# A minibinder against a bacterial MarR family regulator

The binder covered a surface of a bacterial MarR family DNA-binding transcriptional regulator where an exposed helix face runs alongside strands and a loop. All structures and binding effects described here were predicted by computation, and none was measured in a laboratory.

Target sequence: MRKPKGGDHVDDVLAQWQNVRPEGDASPMAIFTRVYRLSKYLNRRIADVFRKHGLHDGEFDLLATLYRSGQPQGLTPNALRHAAVLSSGAMTNRLDRLEAAGLIQRVPNPDDRRSLLIRLTVQGQTVLLGCLDEYLATLDGVQAPLDKEQRQALASGLRVLLRTLEEQGDD

Starting binder, a 76-residue minibinder: VDFLSFSASSSGGSSEEDQRDFLEVLELAKQYINKGPMRPRILKNIIALEKKRTKDPELRKGYSEIAELVDEASQQ

Backbone model:
């Protein structure tokens, strides 16, 4: 079985499956094996960016959620959990570490004296915005081989898959 | 440019925390104007958010003045 010229490792994997199990349809691996491998490469590069800025696992998502909320006074813990992109597991521990690092603060909620609002400090904004710029530059470097139409088609297909899985309750 | 004349006191009953945040932003702006490494776009974003956060008219005026100084310095 000849692999496609100019292909990647997943082309080799698909060709091997076609050879050993020709009655099967391995074509779904074309998408999902690549998603898995891309996630591995991207996670390494993104983790390096976060580490350079002093951010641990999941902390960037929390800071970014606070910033993009458009709520200068901050969010309640429940609102933050609902708006976060990643799973809310260990959110309390992450908030404690971010507060100890001076990147967020908990302040009185003027609308509910028994609750607190979580908001970015000036230092938290500085760290977030510097990290965000480098994060976006990293993503743009990875997507550079794709033209505009390819980027839109890929994002659209991934949106359909992700929406479907989110509706089924898979995290 | 004279940062030393600005009063840190509040006329609108702003929290001590609001005044502390303002002084922190002022220090970042001084560092930028003295050729520090912060990019002016990041600094302007911080100023904009902190201005929205306070109702104290003196602090809001101060943030606007800092933003003008940063804009002027960025054109050098």

The target helix displayed V122, Q125, T126, L129 and D133. Beside it lay Q105, R119 and L120 in the strands, P72 and Q73 in the loop, and Y67 on another helix. The binder faced this surface with its helices 2 and 3. Each step made one or more substitutions in the running best binder and was compared with it.

## The target helix and neighboring strands

The first step, E50D in binder helix 3, was predicted to be severely damaging. E50 had rested against target V122 and hydrogen-bonded to target Q125, whereas the variant had no reliable binding pose. Aspartate keeps the charge but is one methylene shorter, so reach probably mattered here.

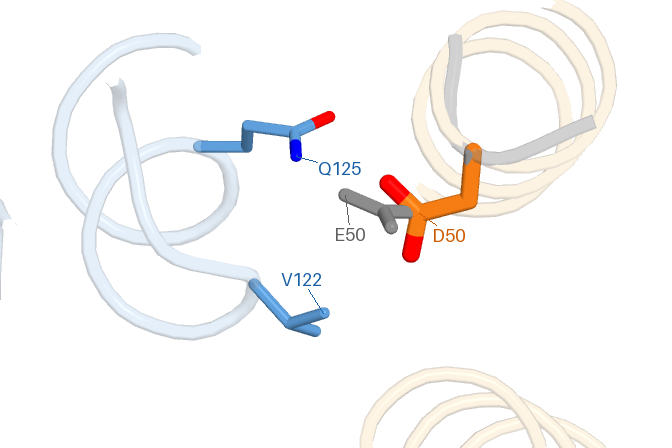
E50D laid onto the earlier design's pose near target V122 and Q125, with the old side chain gray, the new one orange and target residues blue. Dashes in these pictures mark polar contacts in a single prediction; a bond that most other predictions lack is treated as absent in the text.

E17L, in helix 2, was predicted to improve binding and became the running best. The glutamate's hydrogen bond to target Q105 gave way to leucine packing against the same residue. An exposed hydrogen bond competes with water, which may explain why a nonpolar contact served better.

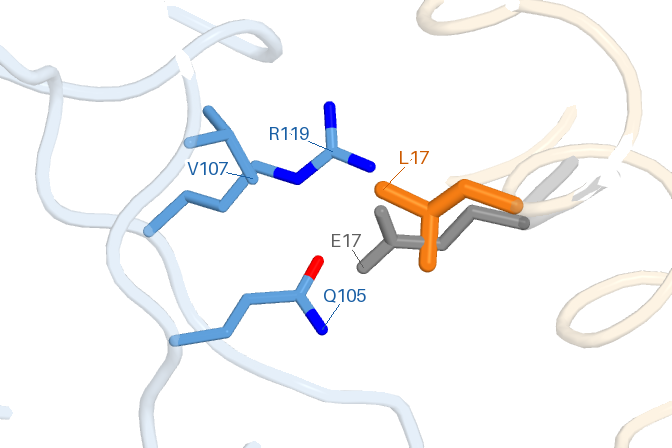
E17L beside target Q105, V107 and R119.

With D21S/V25I/R53F, predicted affinity was far lower, and no pose could be trusted. Binder D21 had formed a salt bridge with target R119 and, like V25, touched target V122. Binder R53 had hydrogen-bonded to the backbone of target P72 and L120, which a phenylalanine side chain cannot do. The loss could not be assigned to any one substitution.

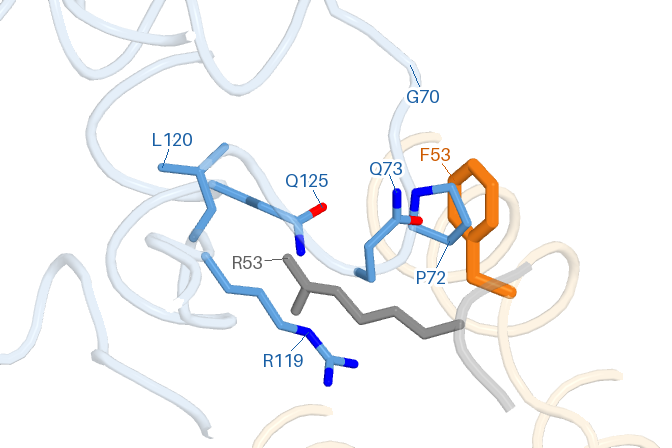
R53F among target P72, Q73, R119 and L120.

I42K, in helix 3, was computed to be highly unfavorable. Isoleucine had lain against target L129, and lysine left the binding mode uncertain. Placing a charge against a leucine probably cost hydration without supplying an ionic partner.

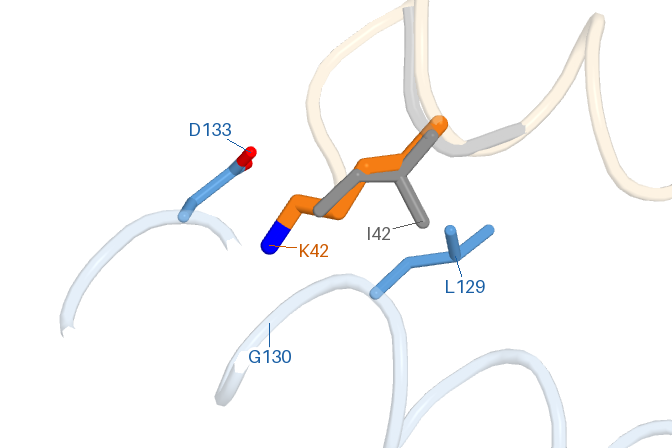
I42K near target L129, G130 and D133.

R20K/I42A/L49K was also predicted to impair binding greatly, with no dependable pose. Binder R20 had made no lasting contact, but I42 had covered target L129 and L49 had leaned on target Q125. Shrinking one hydrophobic side chain and charging the other plausibly undermined the packing of helix 3.

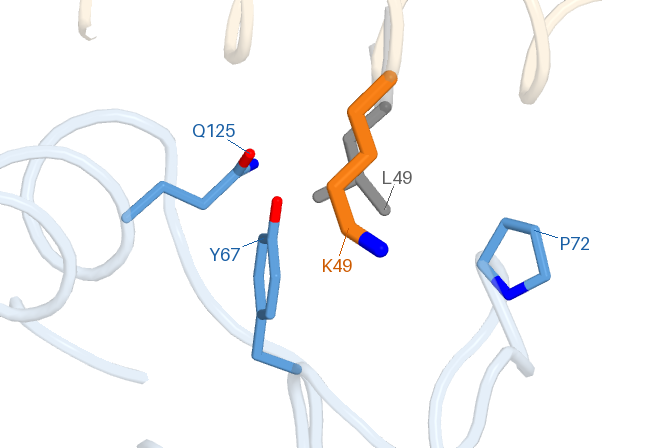
L49K beside target Y67, P72 and Q125.

## Between the target's loop and helix

D21E/L49F/A73V was predicted to be advantageous and became the running best. Where L49 had reached only target Q125, F49 also met Y67, P72 and L120, suggesting that a broad ring suited this largely nonpolar patch. Binder E21 gave up the salt bridge to target R119, but packed against T121 and V122 and hydrogen-bonded to the V122 backbone. Binder V73, in helix 4, stayed clear of the target. The gain belonged to the three together.

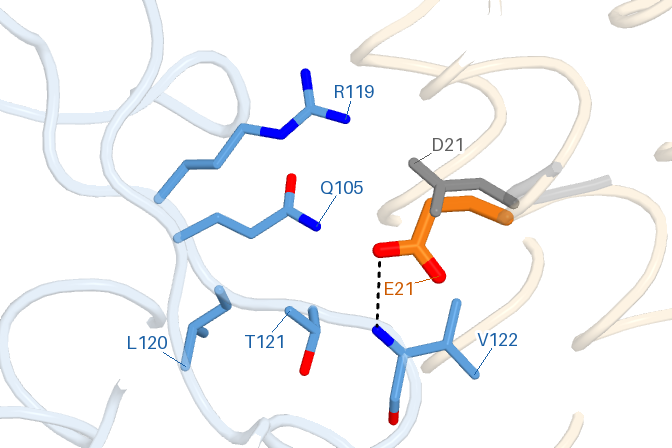
D21E near target R119, T121 and V122.

L17R/E21S/I46T/K52E was predicted to be strongly deleterious and yielded no convincing complex. Binder L17 had by then been lying against target R119, so arginine risked charge repulsion. Serine shortened the reach of binder position 21, threonine put a hydroxyl where I46 had touched target V122, Q125 and T126, and K52E reversed a charge beside target P72. Any of these could have contributed.

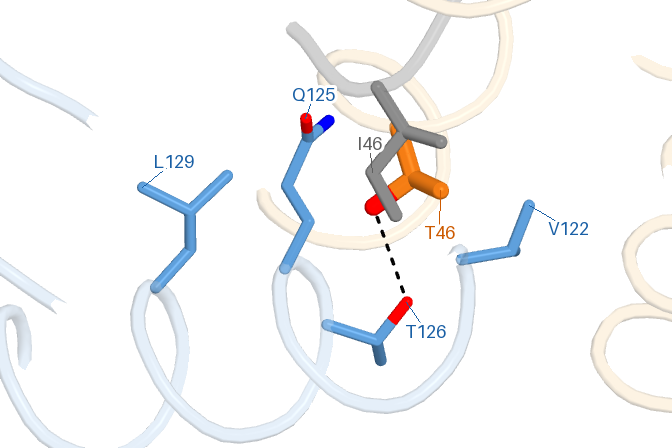
I46T facing target V122, Q125, T126 and L129.

Predicted affinity fell steeply with N45K/F49R/E50D, and the pose became unreliable. Binder N45 had only grazed target Y67, Q125 and L129. Arginine replaced the well-packed F49 ring with a charged group, but E50D had been severely damaging alone in the predictions and might have been enough here.

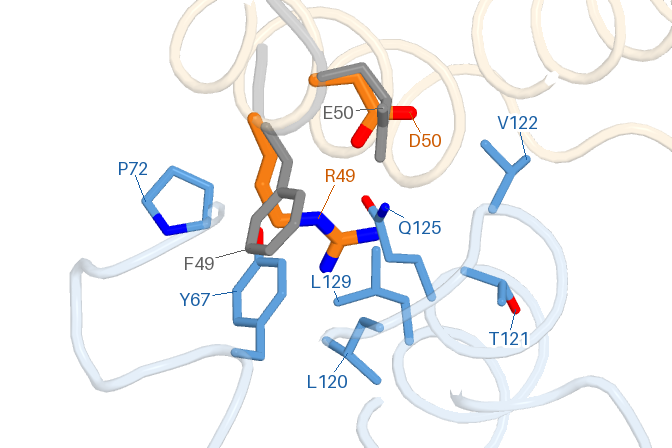
F49R and E50D laid onto the earlier design's pose near target Y67, P72, V122 and Q125.

## Around target V122 and Q125

E21A/E24F/V25R was computed to be very unfavorable, leaving no credible pose. All three original helix 2 residues had touched target V122. Alanine removed the side-chain hydrogen bond to its backbone, while phenylalanine and arginine may have crowded this small hydrophobic residue.

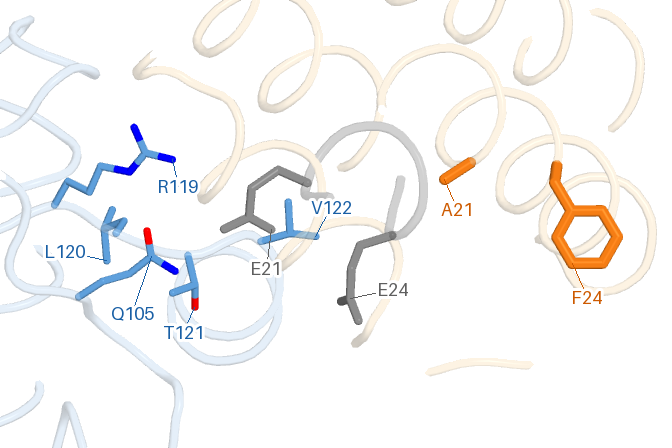
E21A and E24F laid onto the earlier design's pose near target R119, T121 and V122.

For V25W/N45M/F49L, predicted affinity was much lower, and the binder could not be placed with confidence. Tryptophan added considerable bulk where binder V25 had met target V122, and methionine replaced the marginal N45. Leucine had supported a pose at position 49 earlier, so losing the ring was probably not the whole explanation.

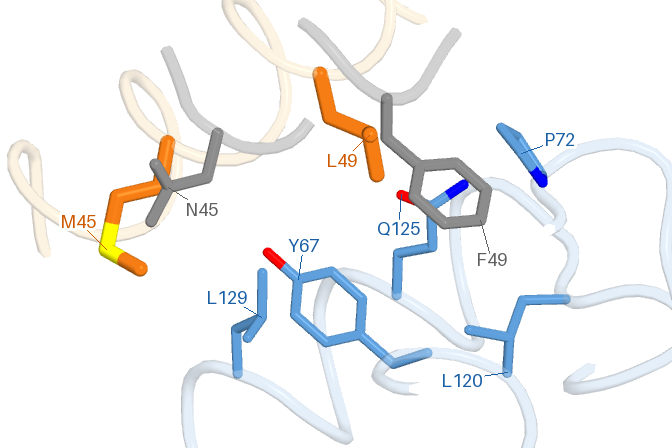
F49L and N45M near target Y67, P72, Q125 and L129.

A67M, in binder helix 4, was predicted to be neutral, and the running best was kept. Neither alanine nor methionine had a steady contact with the target. Elsewhere, binder R53 regained a hydrogen bond to the target P72 backbone and I46 lost touch with target V122, with no clear net effect.

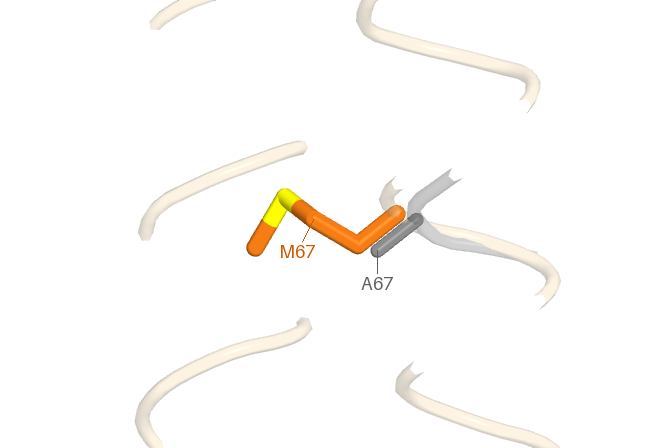
A67M, with no target residue close enough to be drawn.

E21R/K52E/R53Y was predicted to be severely damaging, although a pose remained. Binder R21 hydrogen-bonded to target Q105 and the L120 backbone, but left V122 and brought positive charge close to R119. Binder E52 only brushed target P72. Y53 kept the arginine's packing on target P72, Q73 and R119 and added a hydrogen bond to R119. New hydrogen bonds apparently did not offset the lost contacts and the charge repulsion at position 21.

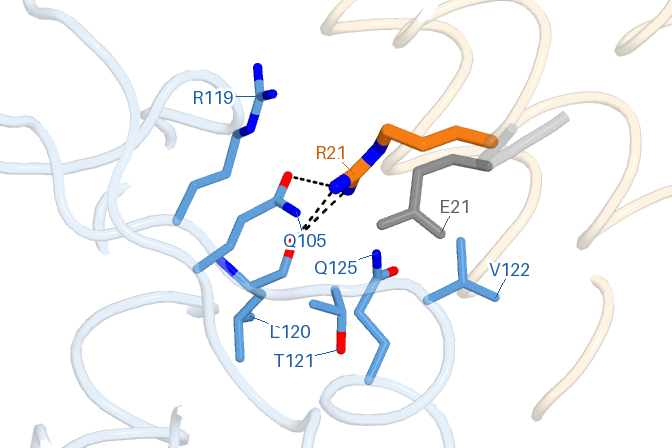
E21R among target Q105, R119, L120 and V122.

I46L was predicted to impair binding. Leucine retained contact with target V122 and Q125 but not T126. Binder E21 also lost its hydrogen bond to the target V122 backbone, and E50 its packing on V122. Leucine branches farther from the backbone than isoleucine, and that shape may have disturbed the fit between the helices.

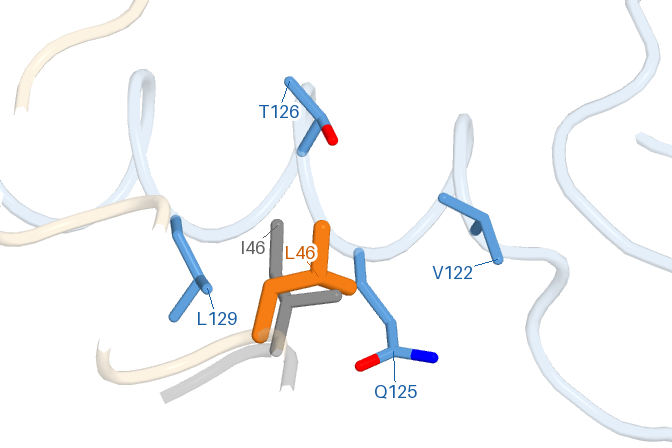
I46L facing target V122, Q125, T126 and L129.

## Target Y67, R119 and D133

D18L/N45Y/F49K was predicted to be highly deleterious, with no well-defined pose. Leucine could not keep the salt bridge from binder D18 to target R119, and tyrosine enlarged a lightly engaged position. Lysine put a charge where F49 had met target Y67, P72 and L120. Every charged replacement at position 49 had fared badly, though always alongside other substitutions.

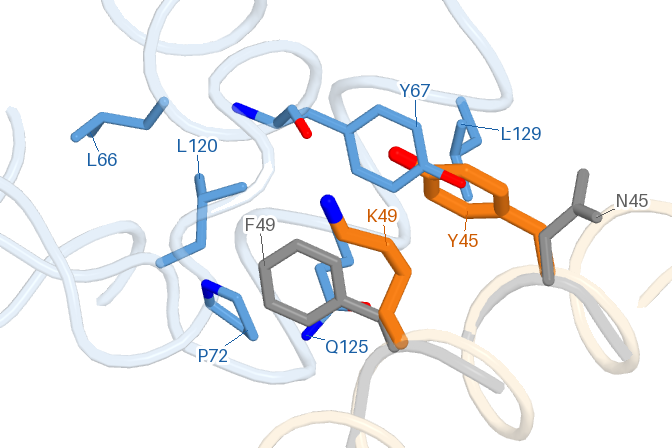
F49K and N45Y laid onto the earlier design's pose near target Y67, P72, L120 and L129.

Predicted affinity was lower with D18P/R39D/F49M. Proline removed the binder's salt bridge from position 18 to target R119 and may have strained helix 2. R39D turned a salt bridge with target D133 into a meeting of like charges. Binder M49 still reached target Y67, P72 and Q125 but missed L120, which suggested that methionine only partly replaced the ring.

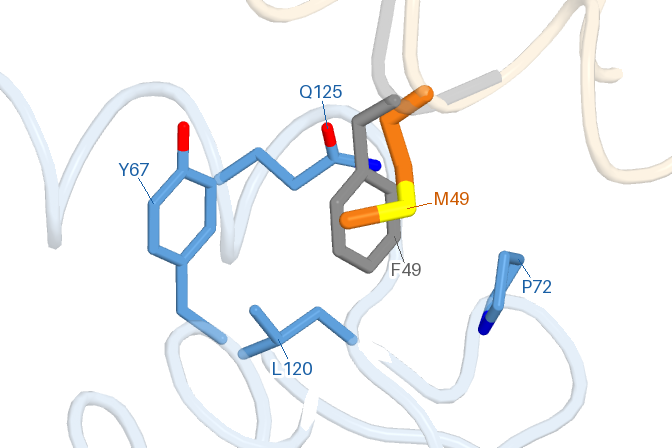
F49M beside target Y67, P72, L120 and Q125.

## The contact face and its edges

S14A/P40V/I46V/K52R was predicted to be beneficial and became the running best. Binder V46 touched only target Q125, while I42 gained contact with target T126. R52 barely reached target P72, and positions 14 and 40 had no steady contact before or after. Binder E21 lost its hold on target V122, and R39 its salt bridge to D133. These contacts did not explain the gain, though removing a proline may have steadied helix 3.

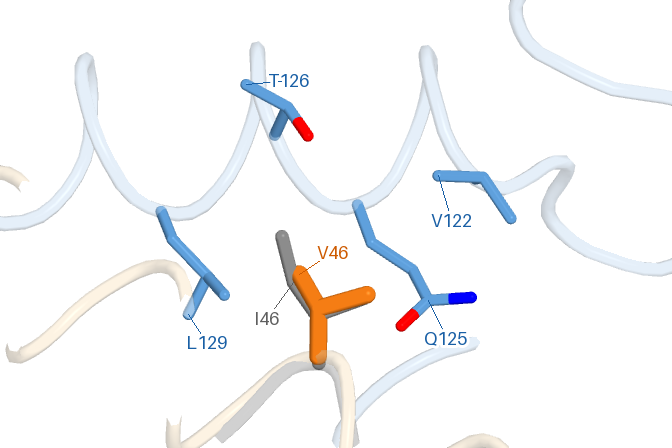
I46V facing target V122, Q125, T126 and L129.

M38P/K55E/R60A was predicted to be tolerated, with no clear change, and was not carried forward. Binder P38 gave up the methionine's faint contact with target D133, E55 in a binder loop skimmed target Q73, and position 60 remained off the interface. Little packing seemed to be at stake.

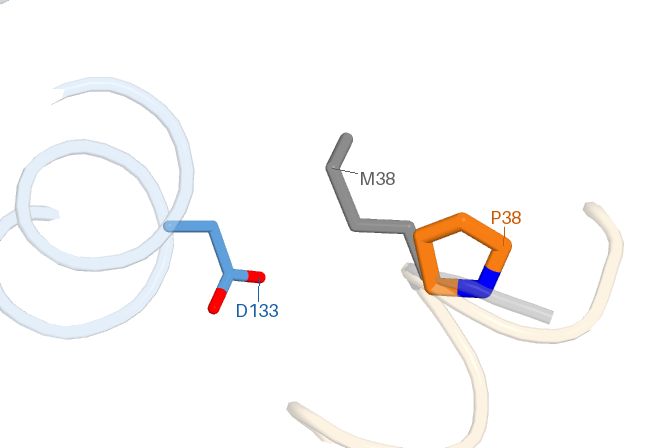
M38P near target D133.

D18E/R39K/E58K was computed to be favorable and became the running best. Binder D18 had only a glancing contact with target R119 by then, and E18 had no steady one. Positions 39 and 58 lacked steady target contacts both before and after, so direct interactions did not account for the improvement.

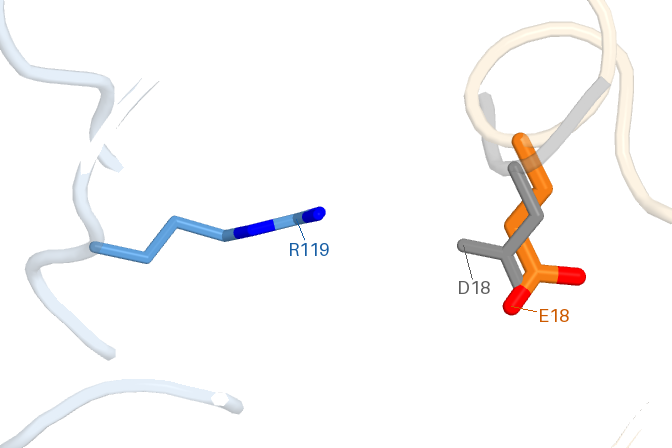
D18E near target R119.

## The resulting complex

That design was the overall best, with a confidently modelled interface and a predicted affinity far higher than at the start. It carried S14A/E17L/D18E/D21E/R39K/P40V/I46V/L49F/K52R/E58K/A73V.

Final binder: VDFLSFSASSSGGASELEQREFLEVLELAKQYINKGPMKVRILKNVIAFEKRRTKDPKLRKGYSEIAELVDEVSQQ

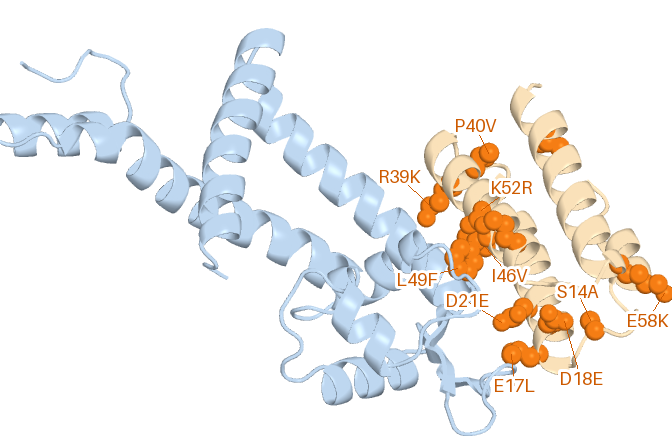
The whole final complex, with the target pale blue, the binder pale orange and side chains that differ from the start as orange spheres.

## What this target wants from a binder

The predictions favored hydrophobic packing along binder helix 3, flanked by long polar side chains. Single substitutions gave the clearest evidence. Position 42 preferred isoleucine to lysine against target L129, and position 50 needed the reach of glutamate toward target V122 and Q125. Position 46 preferred isoleucine to leucine, with valine accepted as part of a successful group. On helix 2, leucine did better than glutamate at position 17, near target Q105.

Grouped substitutions supported, less firmly, an aromatic F49 spanning target Y67, P72, L120 and Q125, and an acidic E21, which ended in a salt bridge with target R119. Binder E21, E24 and a small V25 surrounded target V122, while R53 hydrogen-bonded to the backbone of target P72 and L120. Binder Y32 against target T126 and the salt bridge from R41 to target D133 were present in the final model but never tested.

The predictions argued against charge at binder positions 42 and 49 and against shortening E50. More tentatively, they disfavored extra bulk at 25, aromatic replacements for R53, and like charges facing target R119 or D133.